The target was a SnoaL-like domain-containing protein from Sphingomonadaceae, or possibly one domain of it.

Target sequence: MSDADFKVEIPDHLWKKQFSSETVMSAQEMIDFNLEHSRKFMEGDFDGIMAESITDDAVWEFYPNRIRITGKEALRRYHEINYGVVIEQIDPRNGEDTREYYSTTTSPNMLAHEFSCVYTRKDGSTFRGYTNAVIPFANGKMCGERIYLDKDMAEWFEEGMGEEFFNLPGVERF

Starting design, a 63-residue minibinder: SLRLMEKRYKIGDIVIFIYIVVDDDDPEDVKVQVWIYKKEKSGRLKPQKLVKFKKENGKLVEI

Folding the sequences together gives this model.
């Protein structure tokens, strides 16, 4: 069976940059880099995230919401708001550690995580939300993230980000 | 393939994250990071220490 039988053309909006990058990061390099990004995030080092973790033209996307975030101001604001929301959920004082980590998968210049956690809605109810996050790399940095959420997670995410965020230049529904 | 594992602990206002990376095909390829924070009244995590280890000759060695 030839390579031509399985050829896949990637649409322009799916971050073709990862596939044309001259730099190819190993699985270990990508995991280490992503952990450093996560450390900056947990420490609220947004300057470090913007300067060191992501490419200038990075793209964040959320599914099934079909939300896309581009541009330095919107991406910085996304990280700032998401920090506040996430730190509340990962505080061990809020009960048992509910995080379940299922897998890490890599391919050239791509890292994916599968996990779930119990999240709390504004009305106090809880649910277990499932996430698959796909992180493409280019030029030795993260060039974005495609985040796949179940329905409850997607609703929780929009509630947490807040209405004003969705009016920022660089935040769009597609 | 490489696997990432995470553990979290709370001891008073000290919050600890442990990240472990293992290779299913090479049991000697183990890396560990320990992140230690103090939780402030605001809820924010103030970094106290970061320590990294790798496995060498059956022992964890700080790097």
């Amino acid at each position: 069976m030839s390579d031509a039988d399985f050829k896949v053309e990637i649409p322009d909006h799916l971050w073709k940059k990862q596939f044309s990058s001259e730099t190819v990061m190993s699985a270990q390099e990508m995991i280490d880099f992503n952990l450093e990004h996560s450390r900056k995030f947990m420490e609220g080092d947004f300057d470090g995230i913007m300067a060191e973790s992501i490419t200038d033209d990075a793209v964040w996307e959320f599914y099934p919401n079909r939300i896309r975030i581009t541009g330095k101001e919107a991406l910085r604001r996304y990280h700032e708001i998401n920090y506040g929301v996430v730190i509340e959920q990962i505080d061990p004082r809020n009960g048992e550690d509910t995080r379940e980590y299922y897998s890490t998968t890599t391919s050239p210049n791509m890292l994916a995580h599968e996990f779930s956690c119990v999240y709390t809605r504004k009305d106090g109810s809880t649910f277990r939300g499932y996430t698959n996050a796909v992180i493409p790399f280019a030029n030795g940095k993260m060039c974005g993230e495609r985040i796949y959420l179940d329905k409850d997670m997607a609703e929780w995410f929009e509630e947490g980000m807040g209405e004003e965020f969705f009016n920022l230049p660089g935040v769009e529904r597609f | 393939s490489l696997r990432l594992m995470e553990k979290r602990y709370k001891i008073g206002d000290i919050v600890i994250f442990i990240y472990i990376v293992v290779d299913d095909d090479d049991p000697e390829d183990v890396k560990v990071q320990v992140w230690i924070y103090k939780k402030e009244k605001s809820g924010r995590l103030k970094p106290q220490k970061l320590v990294k280890f790798k496995k060498e000759n059956g022992k964890l060695v700080e790097i």

The binder's four strands lay against a largely helical target site that included I31, L35, R39, E43 and I87, with loop residues D97 and R99 alongside. No binding was measured, and all structures and effects came from computational prediction. Each design was made from, and compared with, the working design, meaning the best so far. All replacements were in the binder.

## Design 1: R8H

R8, in the first strand, lay against target D97 and R99, close to the latter's like charge. Predicted binding after R8H moved neither up nor down, and the replacement was not kept. Histidine contacted target P92 and D97; any relief of repulsion apparently brought no net benefit.

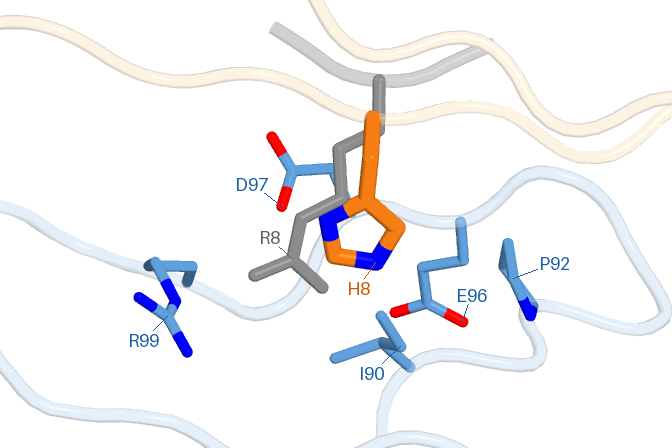
R8H with target P92, D97 and R99; close-ups show old side chains in gray, new ones in orange and target residues in blue. Here and below, any dashes link polar atoms that lie close in one sampled model; the description keeps to bonds found in a majority of the models.

## Design 2: L2W/P47H

L2, in the first strand, contacted target A27, Q28 and I31, while P47, in the fourth, rested on target E43. L2W/P47H was predicted to bind more poorly and was dropped. No reliable pose emerged, so the loss could not be traced to either larger side chain.

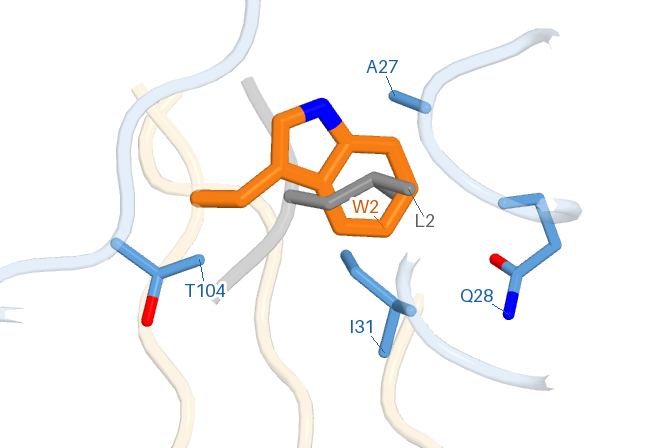
L2W with target A27, Q28 and I31.

## Design 3: L4T/P47L

First-strand L4 sat against target L35 and Y101, and P47 against target E43. The modelled effect of L4T/P47L was a reduction in binding, and the pair was discarded. The binder's placement was uncertain. Threonine may have covered the hydrophobic patch less well, but the loss of proline could equally have been responsible.

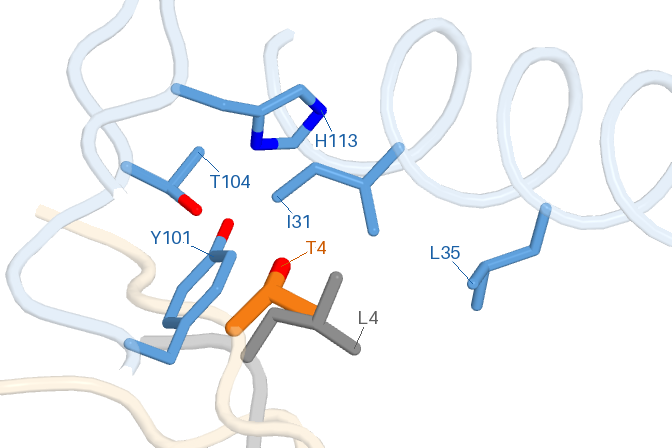
L4T with target I31, L35, Y101 and T104.

## Design 4: R8N

R8N placed a neutral amide where arginine had met target D97 and R99. Binding was predicted to be on par with the working design, which was retained. Asparagine only grazed those residues, suggesting that arginine's contacts contributed little overall.

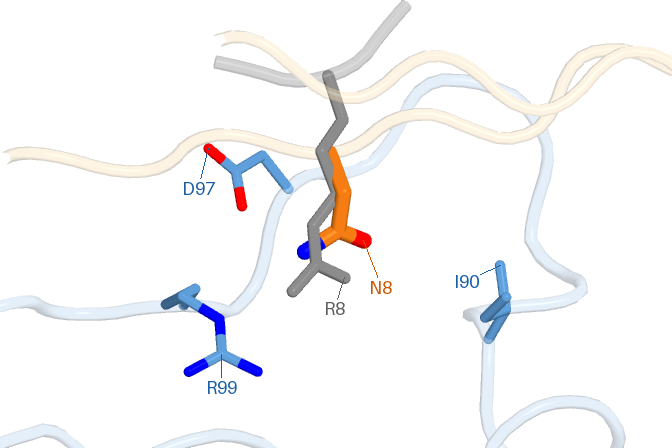
R8N with target I90, D97 and R99.

## Design 5: P47Y

P47Y exchanged the proline resting on target E43 for an aromatic residue. The interaction was disfavoured in the model, and proline stayed. Tyrosine contacted target R39 and E43, with a backbone hydrogen bond to E43, but the pose shifted. Binder L4, F17 and W35 lost target L35, I90 and S38, respectively. New contacts, including binder V21 with target I31, apparently did not compensate.

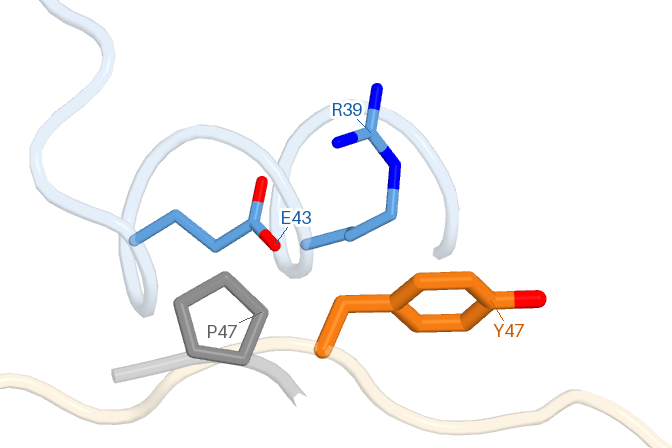
P47Y with target R39 and E43.

## Design 6: L50I

L50, in the fourth strand, leaned on target R39. Computed binding stayed about level after L50I, which was not adopted. Isoleucine kept the contact, as might be expected of a similarly hydrophobic isomer.

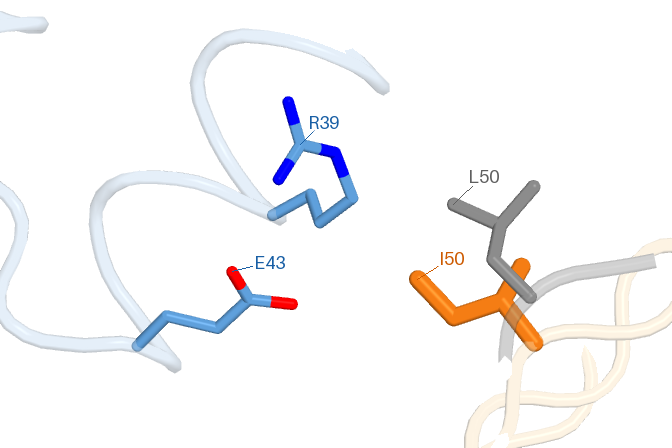
L50I with target R39 and E43.

## Design 7: W35V

W35, in the third strand, covered target S38 and R39. W35V was predicted to leave a poorer binder and was set aside. Valine scarcely reached R39, and binder F17 lost target I90, although binder K31 gained a hydrogen bond to target Q28. The broad indole probably supplied packing that valine could not.

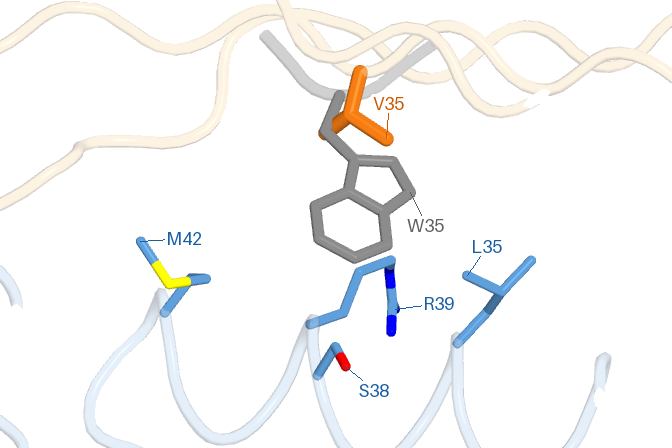
W35V with target L35, S38, R39 and M42.

## Design 8: Y19S

Y19, in the second strand, lay against target L35. The computed effect of Y19S was a large reduction in binding, and tyrosine was retained. No dependable pose was obtained. Removing the ring plausibly uncovered the target leucine or weakened the binder's own sheet.

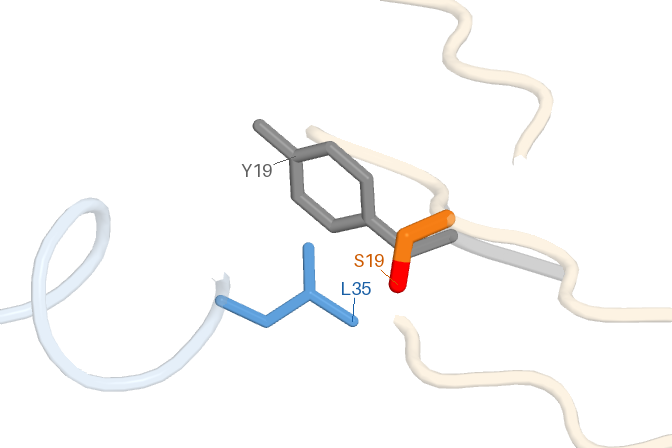
Y19S with target L35.

## Design 9: Y9D/V21F

First-strand Y9 brushed target P92, and second-strand V21 lightly touched target Q28, I31 and L35. Y9D/V21F was predicted to bind far more loosely and was not pursued. The pose was unresolved, and the faint original contacts did not explain the loss. Crowding by phenylalanine or destabilisation of the strand by aspartate were both possible.

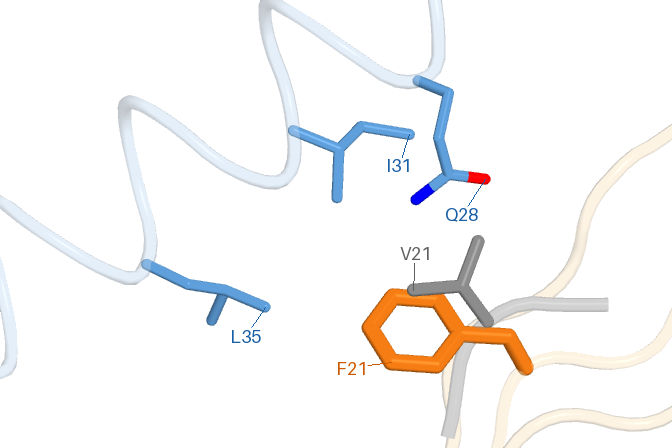
V21F with target Q28, I31 and L35.

## Design 10: Y19R/L45F

Y19 contacted target L35, and fourth-strand L45 contacted target I87. With Y19R/L45F, the modelled interaction was disfavoured, so neither was kept. The binder could not be placed with confidence. Arginine may have suited the hydrophobic contact poorly, consistent with Y19S, but the phenylalanine's contribution was not separated.

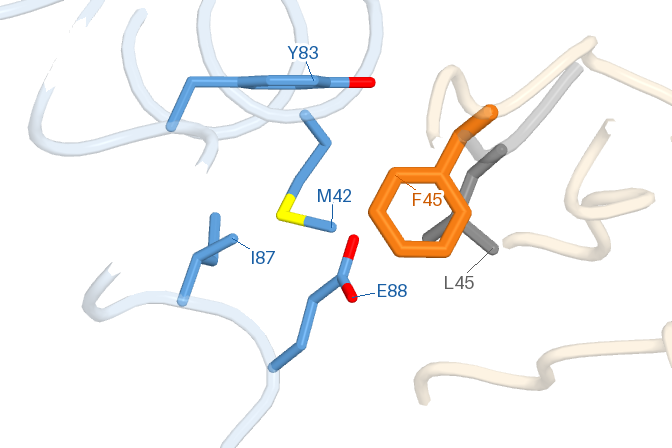
L45F with target M42, Y83, I87 and E88.

## Design 11: R8D/W35L

R8 lay against target D97 and R99, and W35 against target S38 and R39. Predicted binding fell sharply after R8D/W35L, and the pair was dropped. No trustworthy pose resulted. Loss of the indole probably mattered, as with W35V, and aspartate may also have been repelled by target D97.

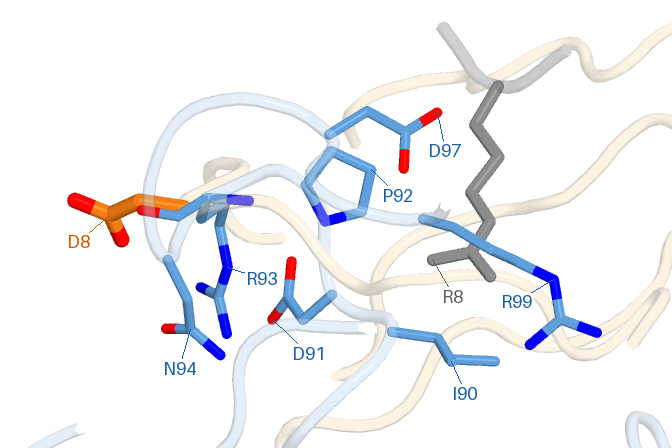
R8D laid onto the earlier design's pose, with target P92, D97 and R99.

## Design 12: L50V

L50V shortened the side chain resting on target R39. It was predicted to leave binding essentially unchanged, and leucine remained. Valine still reached R39, suggesting that the exact aliphatic shape mattered little.

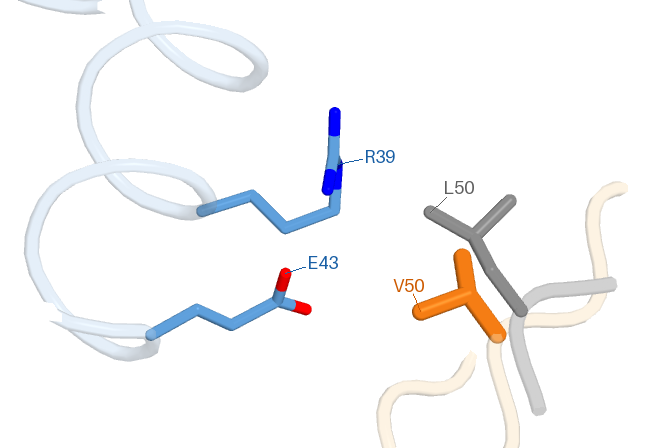
L50V with target R39 and E43.

## Design 13: M5R/K10W

In the first strand, M5 had no persistent target contact, and K10 lay on target P92. The modelled effect of M5R/K10W was an improvement, and this became the working design. R5 hydrogen-bonded to the backbone of target Y101. W10 hydrogen-bonded to the backbone of target P92 and spread over P92, G95, E96 and D97. Both side chains can donate hydrogen bonds to exposed carbonyls, and either could have produced the gain.

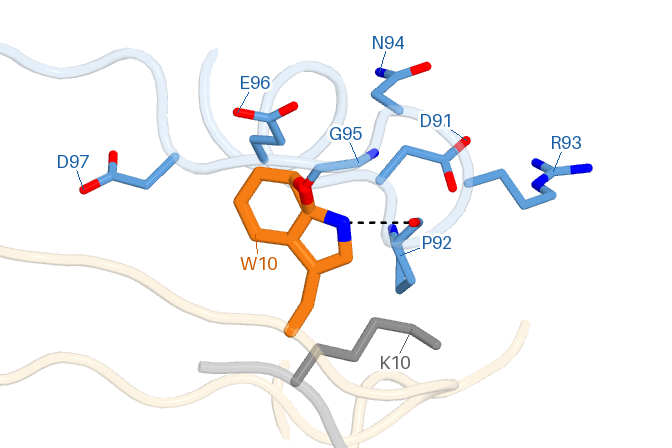
K10W with target P92, G95, E96 and D97.

## Design 14: K7H/W10Y

First-strand K7 grazed target D97, while W10 covered target P92 and G95 to D97 and hydrogen-bonded to the P92 backbone. K7H/W10Y was predicted to bind on par with the working design and was not taken forward. H7 likewise grazed D97. Y10 lacked the hydrogen bond but lay against target I90, D91 and P92, suggesting that another aromatic ring could serve here.

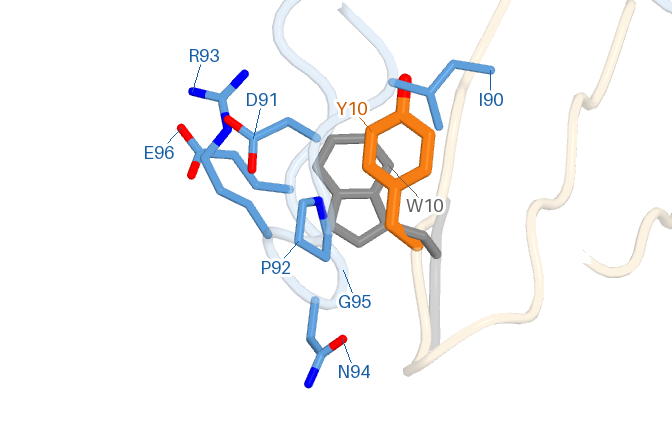
W10Y with target I90, D91 and P92.

## Design 15: L50Y

In the working design, L50 made only slight contact with target R39. The modelled interaction was favoured by L50Y, which was carried forward. Tyrosine lay against R39 and hydrogen-bonded to target E36. Its reach and hydroxyl, absent from leucine, isoleucine and valine, probably explained the advantage.

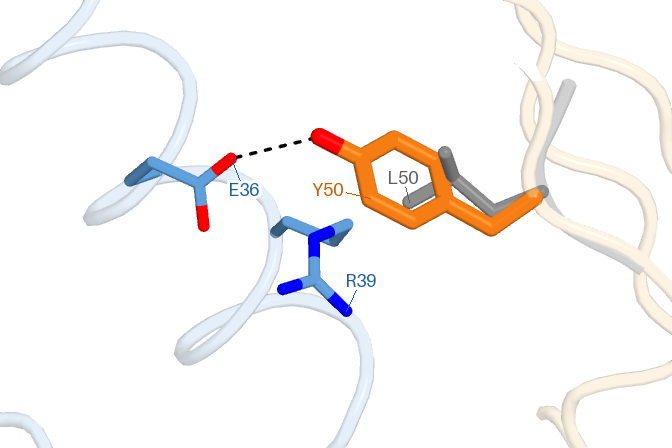
L50Y with target E36 and R39.

## Design 16: K39Y/K41P

Third-strand K39 now contacted target I90 and P92 and hydrogen-bonded to the I90 backbone; K41, in a loop, had no lasting target contact. Predicted binding rose after K39Y/K41P, and both were kept. Y39 hydrogen-bonded to the backbone of target I87 and lay against I87, I90, D91 and P92, while P41 just brushed target R93. Binder E6 and W10 gained contacts with target Y101 and E96, respectively, and binder R8 formed a salt bridge with target D97. Broader aromatic packing or a stiffer loop may have helped, but neither replacement was tested alone.

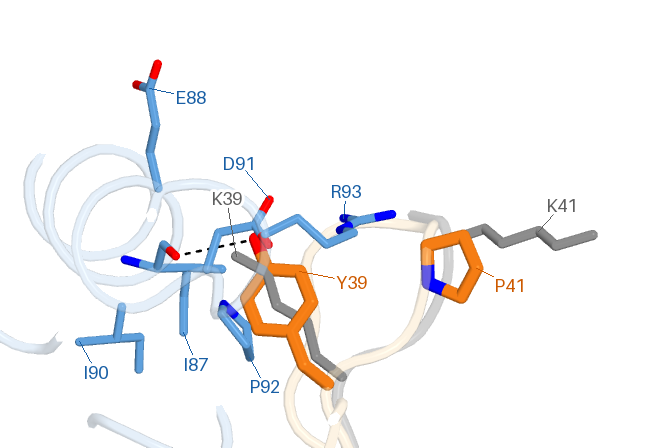
K39Y/K41P with target I87, I90, D91, P92 and R93.

## Final design and target preferences

Design 16, carrying M5R/K10W/K39Y/K41P/L50Y, was the best overall. It had a confidently modelled interface and was predicted to bind far better than the starting design.

Final sequence: SLRLREKRYWIGDIVIFIYIVVDDDDPEDVKVQVWIYKYEPSGRLKPQKYVKFKKENGKLVEI

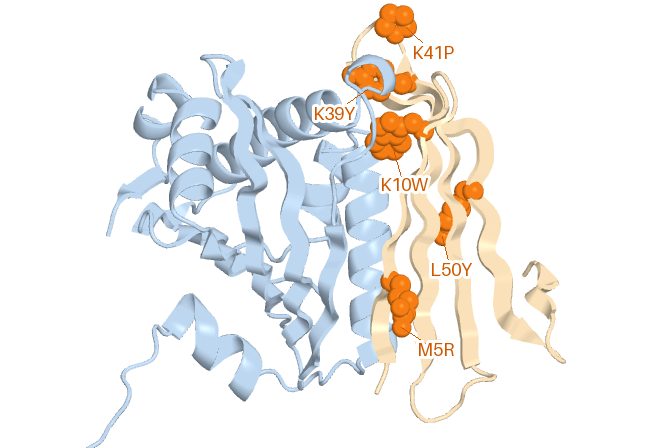
The final complex, with the target in pale blue, the binder in pale orange and side chains differing from the start as orange spheres.

The predictions favoured large aromatic side chains across this site. Single replacements supported binder Y19 on target L35, binder W35 on target S38 and R39, and binder Y50 spanning target E36 and R39. Paired replacements were consistent with tryptophan or tyrosine at binder position 10 and tyrosine at 39, both near target I90 and P92. Hydrophobic binder L2, L4, F17 and L45 supplied further packing, while binder E6 paired with target R99 and binder Y37 hydrogen-bonded to target E43; none of these was tested individually.

Binder position 8 tolerated arginine, histidine or asparagine. The predictions argued against shrinking binder Y19 or W35 and against replacing P47, since every design that did so fared worse. L2W, L4T, R8D, Y9D, Y19R, V21F and L45F warranted caution, although each appeared only within an unfavourable pair.